Substitutions in a minibinder against a DUF4440 protein

The target was the DUF4440 domain-containing protein from Ruegeria pomeroyi.

Target sequence: MVIVHLHYIWFSRLLASLACNATGPADWRGPFQVEEDMPEALKDIIAAKSRRFEENFARGDVPALVADYYNNDPVVIGQGVATFTGREGATQYFTGAVEAMKSAKLTTYTIQEGEDSAIETGGVKLTPREDGAAQIDLTYVLVWQRHADGWAVHMDYFMPGVVR

Starting binder sequence: SKNKNYLERVLRYLEKMIEQNAKIIEKLEESDDDDEDDEEVEKIMKKLEEQKKEFLDYLEELQEEDKKD

A model of the two together, with the target as the first chain:
């Protein structure tokens, strides 16, 4: 009961601090892959990006967070919150998030790898800056895409609560 | 082989969820005008939890289908 109310209060404050974005056109072009491929398992690439995401989030470095984690035309969707389109939308969301939260801890549960894309499910534990506030759990589903310069997130759908 | 079909099905499901999410946000904005809408907000929060469970169950079903092939 208390955790549910804290998630609701957090959503209300998040909505008040962020403007909803209009949807922008997504222009995803499949990359032509350079054949000098040095195999690094996708799970290791994702793990490294998750660790950097956590570091950038804790520093409040939203430009670095967005540039490293997302592609050039992402869509970040918050269940019950809003849709944030483009790098501008992602920046808007994370600017509010780092102001309210001092850290985020990412845990990957599954990765379903395809040829040039992958689906990741995972969890986030957010630690609020407000003393005494409870941690917030989110579940996320990410669509990763392979581009000429590497893998990056195209779609990020996050939902309140743990996976179960 | 099967990975292309898996991705297309997940993307189609996400499109449905995004559309449903927009409707839920509208209801939250309608309910959030007054502080006495706690019962309606609780109903919406329960619906969001059910939507999440259904989505994650669907992903799990797709993964099981992929393993069989």
């Amino acid at each position: 009961m208390v955790i549910v109310h804290l998630h609701y209060i957090w959503f209300s404050r998040l909505l008040a601090s962020l403007a909803c974005n209009a949807t922008g056109p997504a222009d995803w072009r499949g990359p032509f892959q350079v054949e000098e491929d040095m195999p690094e398992a996708l799970k290791d690439i994702i793990a490294a990006k998750s660790r950097r995401f956590e570091e950038n989030f804790a520093r409040g470095d939203v430009p670095a967070l967005v540039a490293d984690y997302y592609n050039n035309d992402p869509v970040v969707i918050g269940q019950g919150v809003a849709t944030f389109t483009g790098r501008e939308g992602a920046t808007q969301y994370f600017t509010g998030a780092v102001e309210a939260m001092k850290s985020a801890k990412l845990t990957t549960y599954t990765i379903q790898e395809g040829e040039d894309s992958a689906i990741e499910t995972g969890g986030v534990k957010l630690t609020p800056r407000e003393d005494g506030a409870a941690q917030i759990d989110l579940t996320y589903v990410l669509v990763w895409q392979r581009h000429a310069d590497g893998w990056a997130v195209h779609m990020d759908y996050f939902m309140p609560g743990v996976v179960r | 082989s099967k990975n292309k079909n898996y991705l297309e099905r997940v993307l189609r499901y996400l499109e449905k969820m995004i559309e449903q999410n927009a409707k839920i946000i509208e209801k939250l904005e309608e309910s959030d005008d007054d502080d006495e809408d706690d019962e309606e907000v609780e109903k919406i929060m329960k619906k969001l939890e059910e939507q999440k469970k259904e989505f994650l169950d669907y992903l799990e079903e797709l993964q099981e289908e992929d393993k069989k092939d």

Every structure and binding effect here came from a prediction model, and none was measured.

The first mutant was I25L, in the binder's first helix, where isoleucine lay against target G80, V81 and A82. It was predicted to bind more weakly than the starting design, which remained the parent sequence. Leucine touched the same residues, so the contacts did not explain the loss.

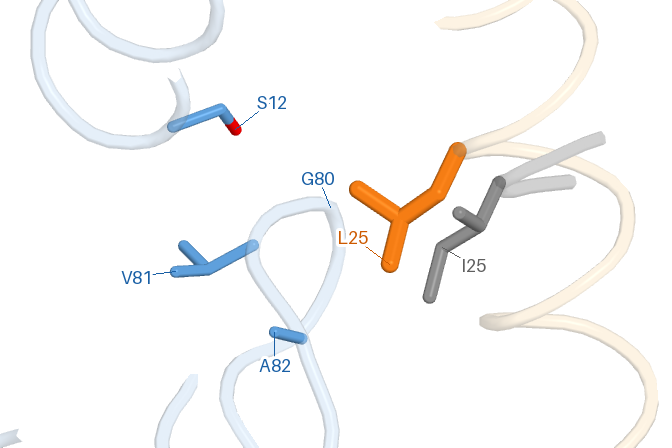
I25L near target G80, V81 and A82, with the old side chain in gray, the new one in orange and target residues in blue. Dashes in these pictures mark polar contacts in a single prediction; a bond that most other predictions lack is treated as absent in the text.

L7K replaced a first-helix leucine that rested on target S117 and I119. Predicted binding was much weaker, and the mutant was dropped. The model could not place it reliably, perhaps because a charged lysine was costly to bury against nonpolar I119.

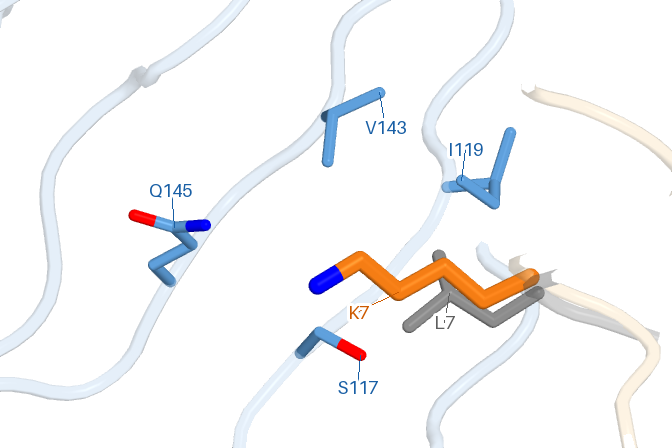
L7K overlaid on the parent pose, with target S117, I119 and V143.

Y6T/K52R/F55K involved both helices. Binder Y6 had touched target Q112 and I119, K52 had lain along M159 and hydrogen-bonded to the backbone of P160 and V162, and F55 had covered V141 and M159. This mutant was predicted to bind much more weakly. No dependable complex emerged. Putting lysine on the hydrophobic V141/M159 patch was a plausible cause, but the substitutions were not separated.

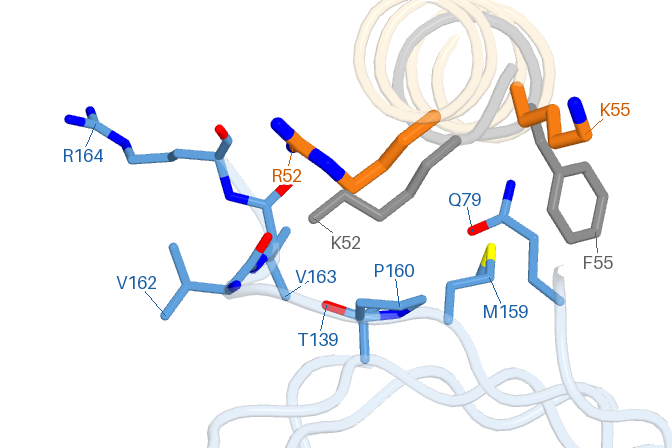
K52R and F55K overlaid on the parent pose, with target M159, P160 and V162.

In Y6R/I24L/D66Q, the binder residues replaced were the tyrosine on target Q112 and I119, an isoleucine with no stable contact, and an aspartate hydrogen-bonded to Q112. The mutant was predicted to bind more tightly and became the parent sequence. R6 kept the Q112 contact, L24 grazed G80, and Q66 lay against T110. The binder also shifted: its L7 left target S117 for L18 and Q112, its L11 left V143 and met target L14, and its V10 came off I119. Closer engagement of the target's N-terminal helix may have helped, although no single substitution could be credited.

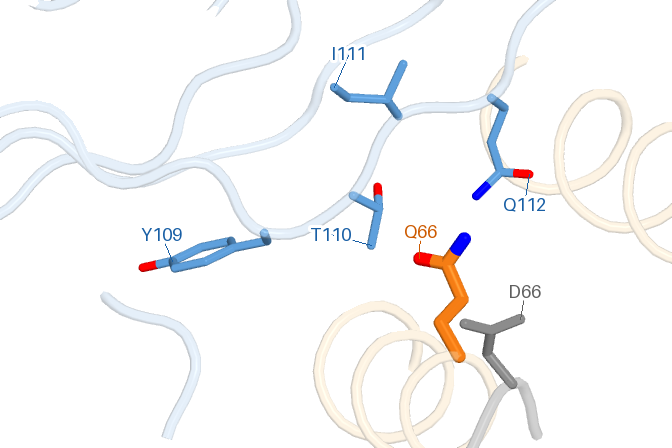
D66Q near target T110 and Q112, with the earlier binder overlaid on the mutant's pose.

L62H changed a second-helix leucine that sat on target T110. The model predicted much weaker binding, so the parent sequence stood. Histidine held no lasting contact, and binder N3 lost its hydrogen bond to the backbone of target E113. A flat, polar ring probably could not reproduce leucine's fit against threonine.

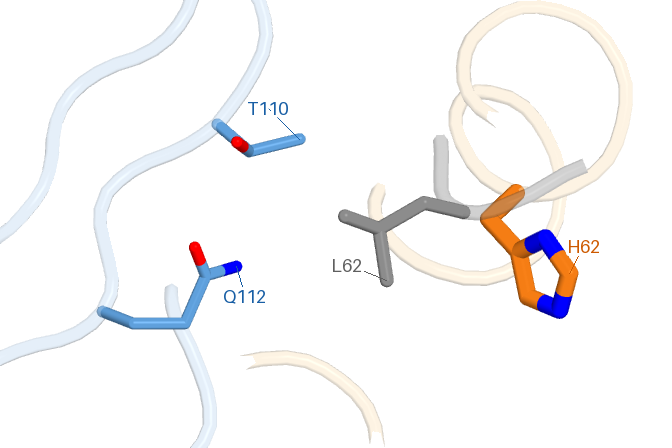
L62H with target T110 and Q112.

One turn earlier, L59F replaced a leucine touching target T121 and V163. It was predicted to bind much more weakly and was set aside. Phenylalanine reached only T121, binder L56 came away from target G161, and the N3–E113 hydrogen bond was lost. The ring may have been too bulky here, despite being hydrophobic.

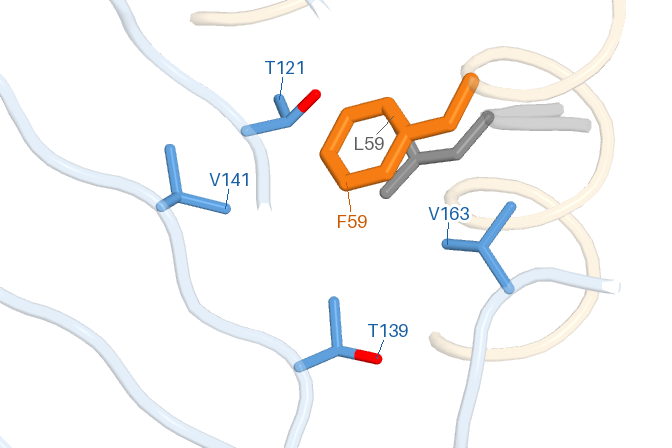
L59F among target T121, T139, V141 and V163.

E26V/L56A/L62G altered binder E26, which touched target M1, L56, which touched T139 and G161, and L62, which touched T110. Binding was predicted to be much weaker than for the parent sequence. V26 and G62 had no persistent partners, and A56 met V163 instead. Removing so much nonpolar surface likely hurt, and glycine may have loosened the helix, but the individual effects were unknown.

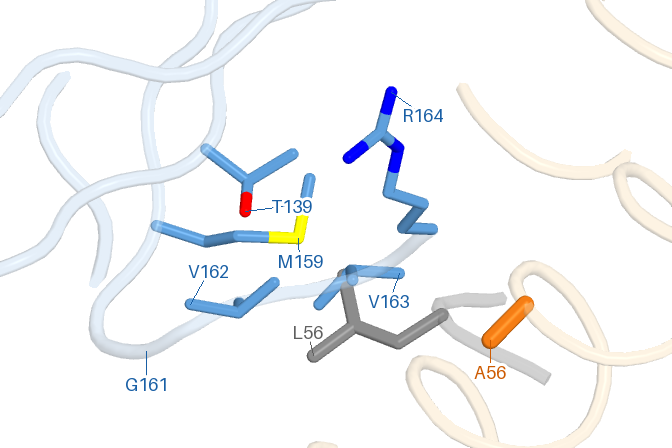
L56A with target T139, G161 and V163.

I18V shortened a first-helix residue that lay on target I77, M155 and Y157. Predicted binding was essentially unchanged, and the parent sequence kept isoleucine. Valine retained I77 and Y157, lost M155, and touched H7 and F11. This site apparently tolerated a slightly smaller branched hydrophobic residue.

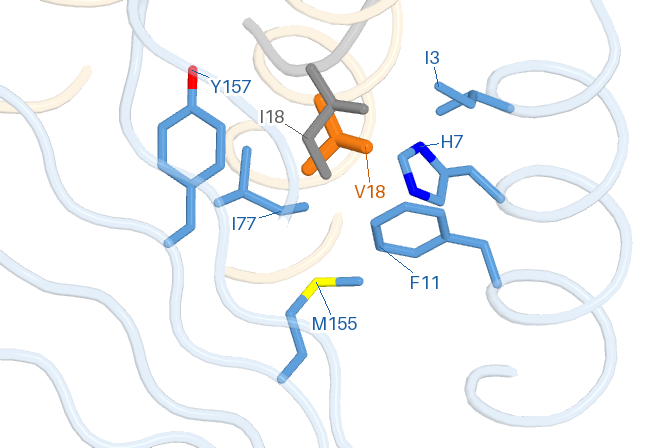
I18V among target H7, F11, I77, M155 and Y157.

L62I exchanged the leucine on target T110 for its isomer. The mutant was predicted to bind more weakly and was not kept. Isoleucine still touched T110, but binder Q66 no longer did. Branching closer to the backbone may have altered how this end of the helix sat, suggesting that shape mattered along with hydrophobicity.

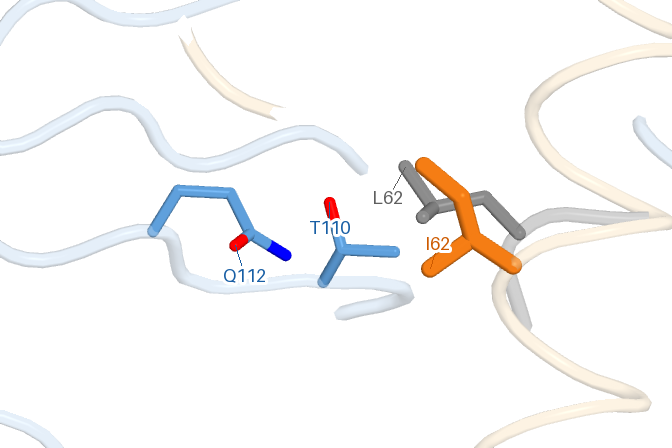
L62I beside target T110 and Q112.

M17Y/I18S/L62S came next. Binder M17 had lain on target Y157 and M159, with its backbone hydrogen-bonded to Y157, while I18 had contacted I77, M155 and Y157, and L62 had contacted T110. Much weaker binding was predicted, and the parent sequence was retained. The mutant's position on the target was uncertain. The serines probably left nonpolar surface uncovered, though tyrosine's bulk could also have contributed.

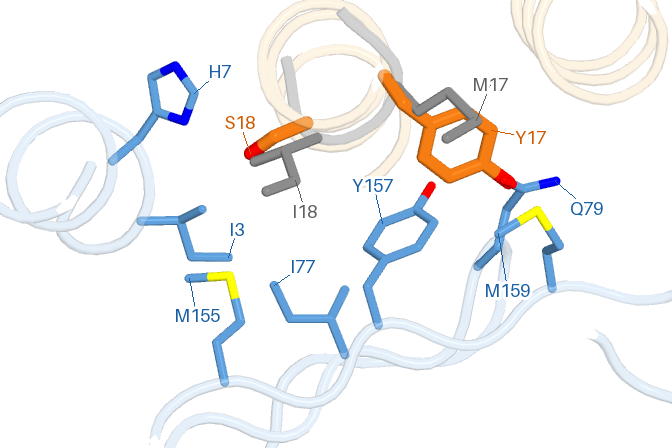
M17Y and I18S overlaid on the parent pose, with target I77, M155, Y157 and M159.

I25E put a carboxylate where binder I25 now touched only target V81. This mutant was predicted to bind more tightly and became the new parent sequence. Glutamate lay against A82 and hydrogen-bonded to both the side chain and backbone of T83. Elsewhere, binder E19 gained packing and a hydrogen bond with target Y8. The polar groups of T83 probably rewarded an acceptor, which neither isoleucine nor leucine could supply.

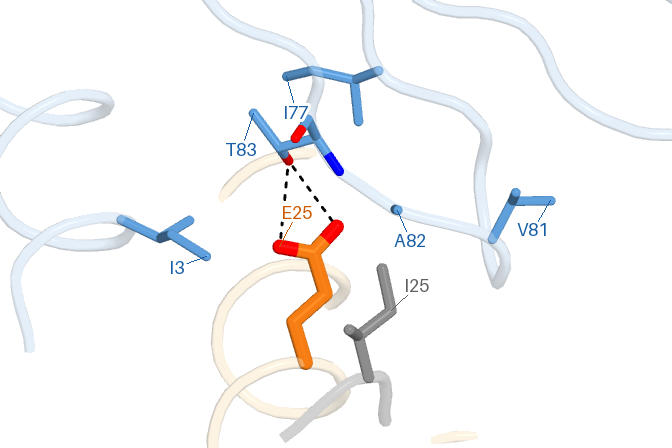
E25 in place of I25, near target V81, A82 and T83.

L56V trimmed the second-helix leucine resting on target T139 and G161. Predicted binding weakened, and leucine was kept. Valine touched V163 instead, as alanine had, and binder Q66 lost target T110. The shorter side chains seemed unable to reach leucine's partners.

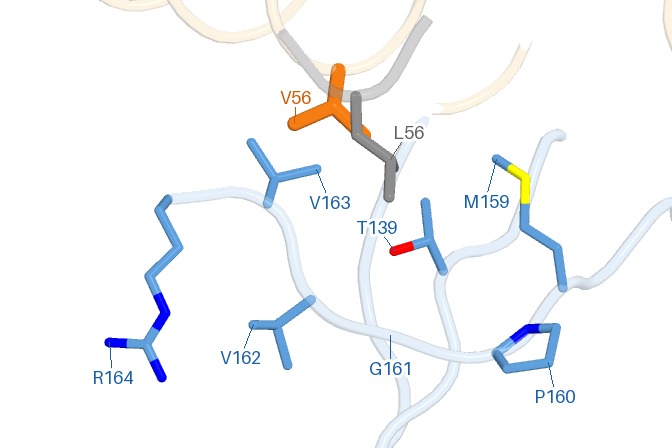
L56V with target T139, G161 and V163.

K4E/L7I/M17I lay entirely in the first helix. Binder K4 had no regular partner, L7 touched target L18, Q112 and I119, and M17 lay on Y157 and M159. The combination was predicted to bind much more weakly and was discarded. In a shifted pose, E4 hydrogen-bonded to the backbone of target E115 but sat near its negative charge, I7 touched S117 and I119, and I17 touched I77 and Y157. Binder L11 moved from target L14 and I119 back to V143. Charge repulsion or poorly fitting isoleucines could have been responsible.

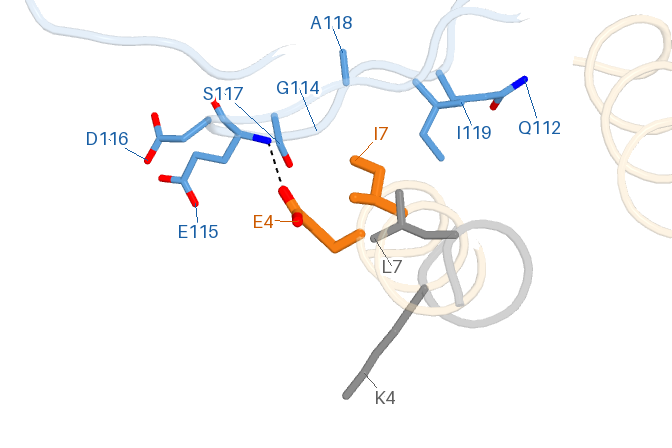
K4E and L7I near target Q112, E115, S117 and I119.

K4E was then made alone, again replacing the lysine that lacked a stable contact. Predicted binding stayed about the same, and the parent sequence did not change. E4 touched target N21, while binder E19 lost its hydrogen bond to target Y8. The preceding loss therefore probably required L7I, M17I or both, possibly acting together with K4E.

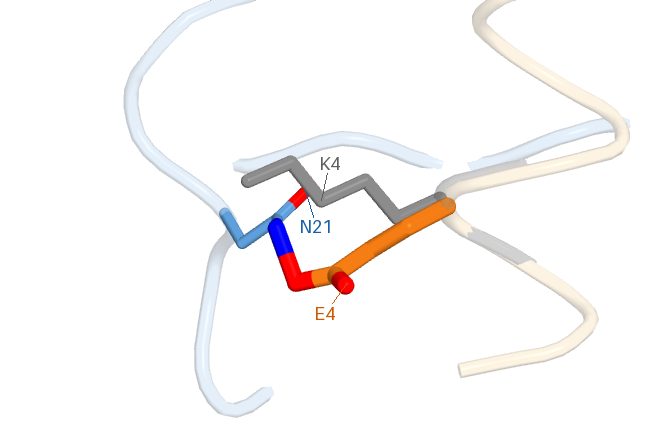
K4E beside target N21.

Q63D replaced a second-helix glutamine lying against target Y109. It was predicted to bind more weakly and was not carried forward. Aspartate only brushed Y109 and T110, and a new hydrogen bond from binder Q66 to target Q112 evidently did not compensate. A short, charged side chain was probably a poorer partner for the tyrosine.

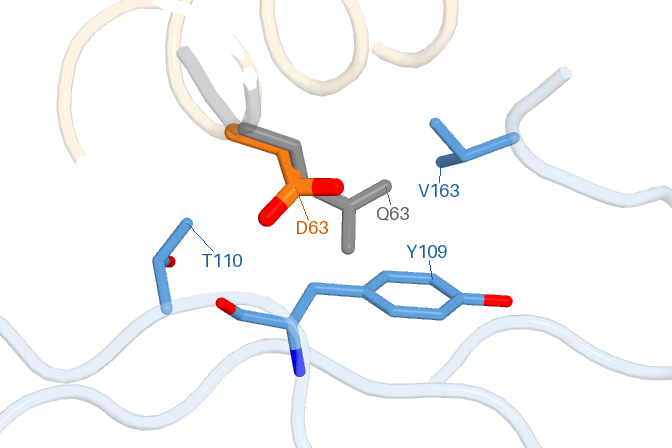
Q63D with target Y109 and T110.

K52E reversed the charge of the binder lysine that lay along target M159 and hydrogen-bonded to the backbone of P160. The prediction was for much weaker binding, leaving the parent sequence in place. Glutamate still touched M159 but hydrogen-bonded to Q79 and Y157 instead. Binder M17 lost its backbone hydrogen bond to Y157, and binder N21 stopped packing against Q79. Unable to donate a hydrogen bond to the P160 carbonyl, glutamate may have competed for partners of the first helix.

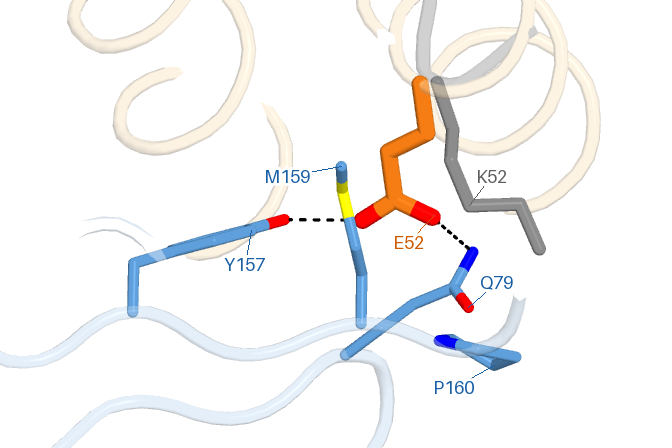
K52E among target Q79, Y157, M159 and P160.

The best design overall was Y6R/I24L/I25E/D66Q. It was predicted to bind much more tightly than the starting design, with a confidently modelled interface.

Final binder sequence: SKNKNRLERVLRYLEKMIEQNAKLEEKLEESDDDDEDDEEVEKIMKKLEEQKKEFLDYLEELQEEQKKD

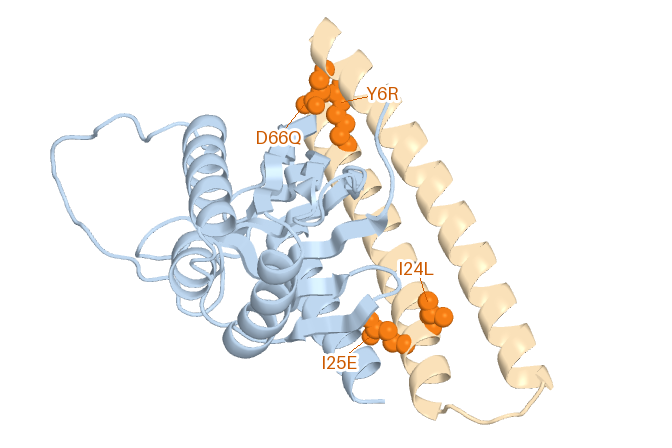
The final complex, with the target in pale blue, the binder in pale orange and side chains that differ from the start as orange spheres.

The predictions favored a closely fitted hydrophobic face on both binder helices. On the first, L7 and L11 covered target L18 and I119, L14 and M17 lay on Y157, and isoleucine or valine at 18 suited I77 and Y157. On the second, F55 covered target V141 and M159, and leucine was preferred at 56 against T139 and G161, at 59 against T121 and V163, and at 62 against T110. Binder L11 and L14 were never varied, and M17 and F55 only in combinations, so their requirements were less certain.

Around that face, the predictions favored particular polar side chains: glutamate at 25 to accept hydrogen bonds from target T83, lysine at 52 to donate one to the P160 backbone, and glutamine at 63 against Y109. Binder R6, L24 and Q66 were supported only as a set, and position 4 accepted either charge. The changes to avoid, by these predictions, were lysine at 7, an acid at 52 or 63, a shorter side chain at 56, an aromatic ring at 59 or 62, and even the seemingly conservative isoleucine at 62.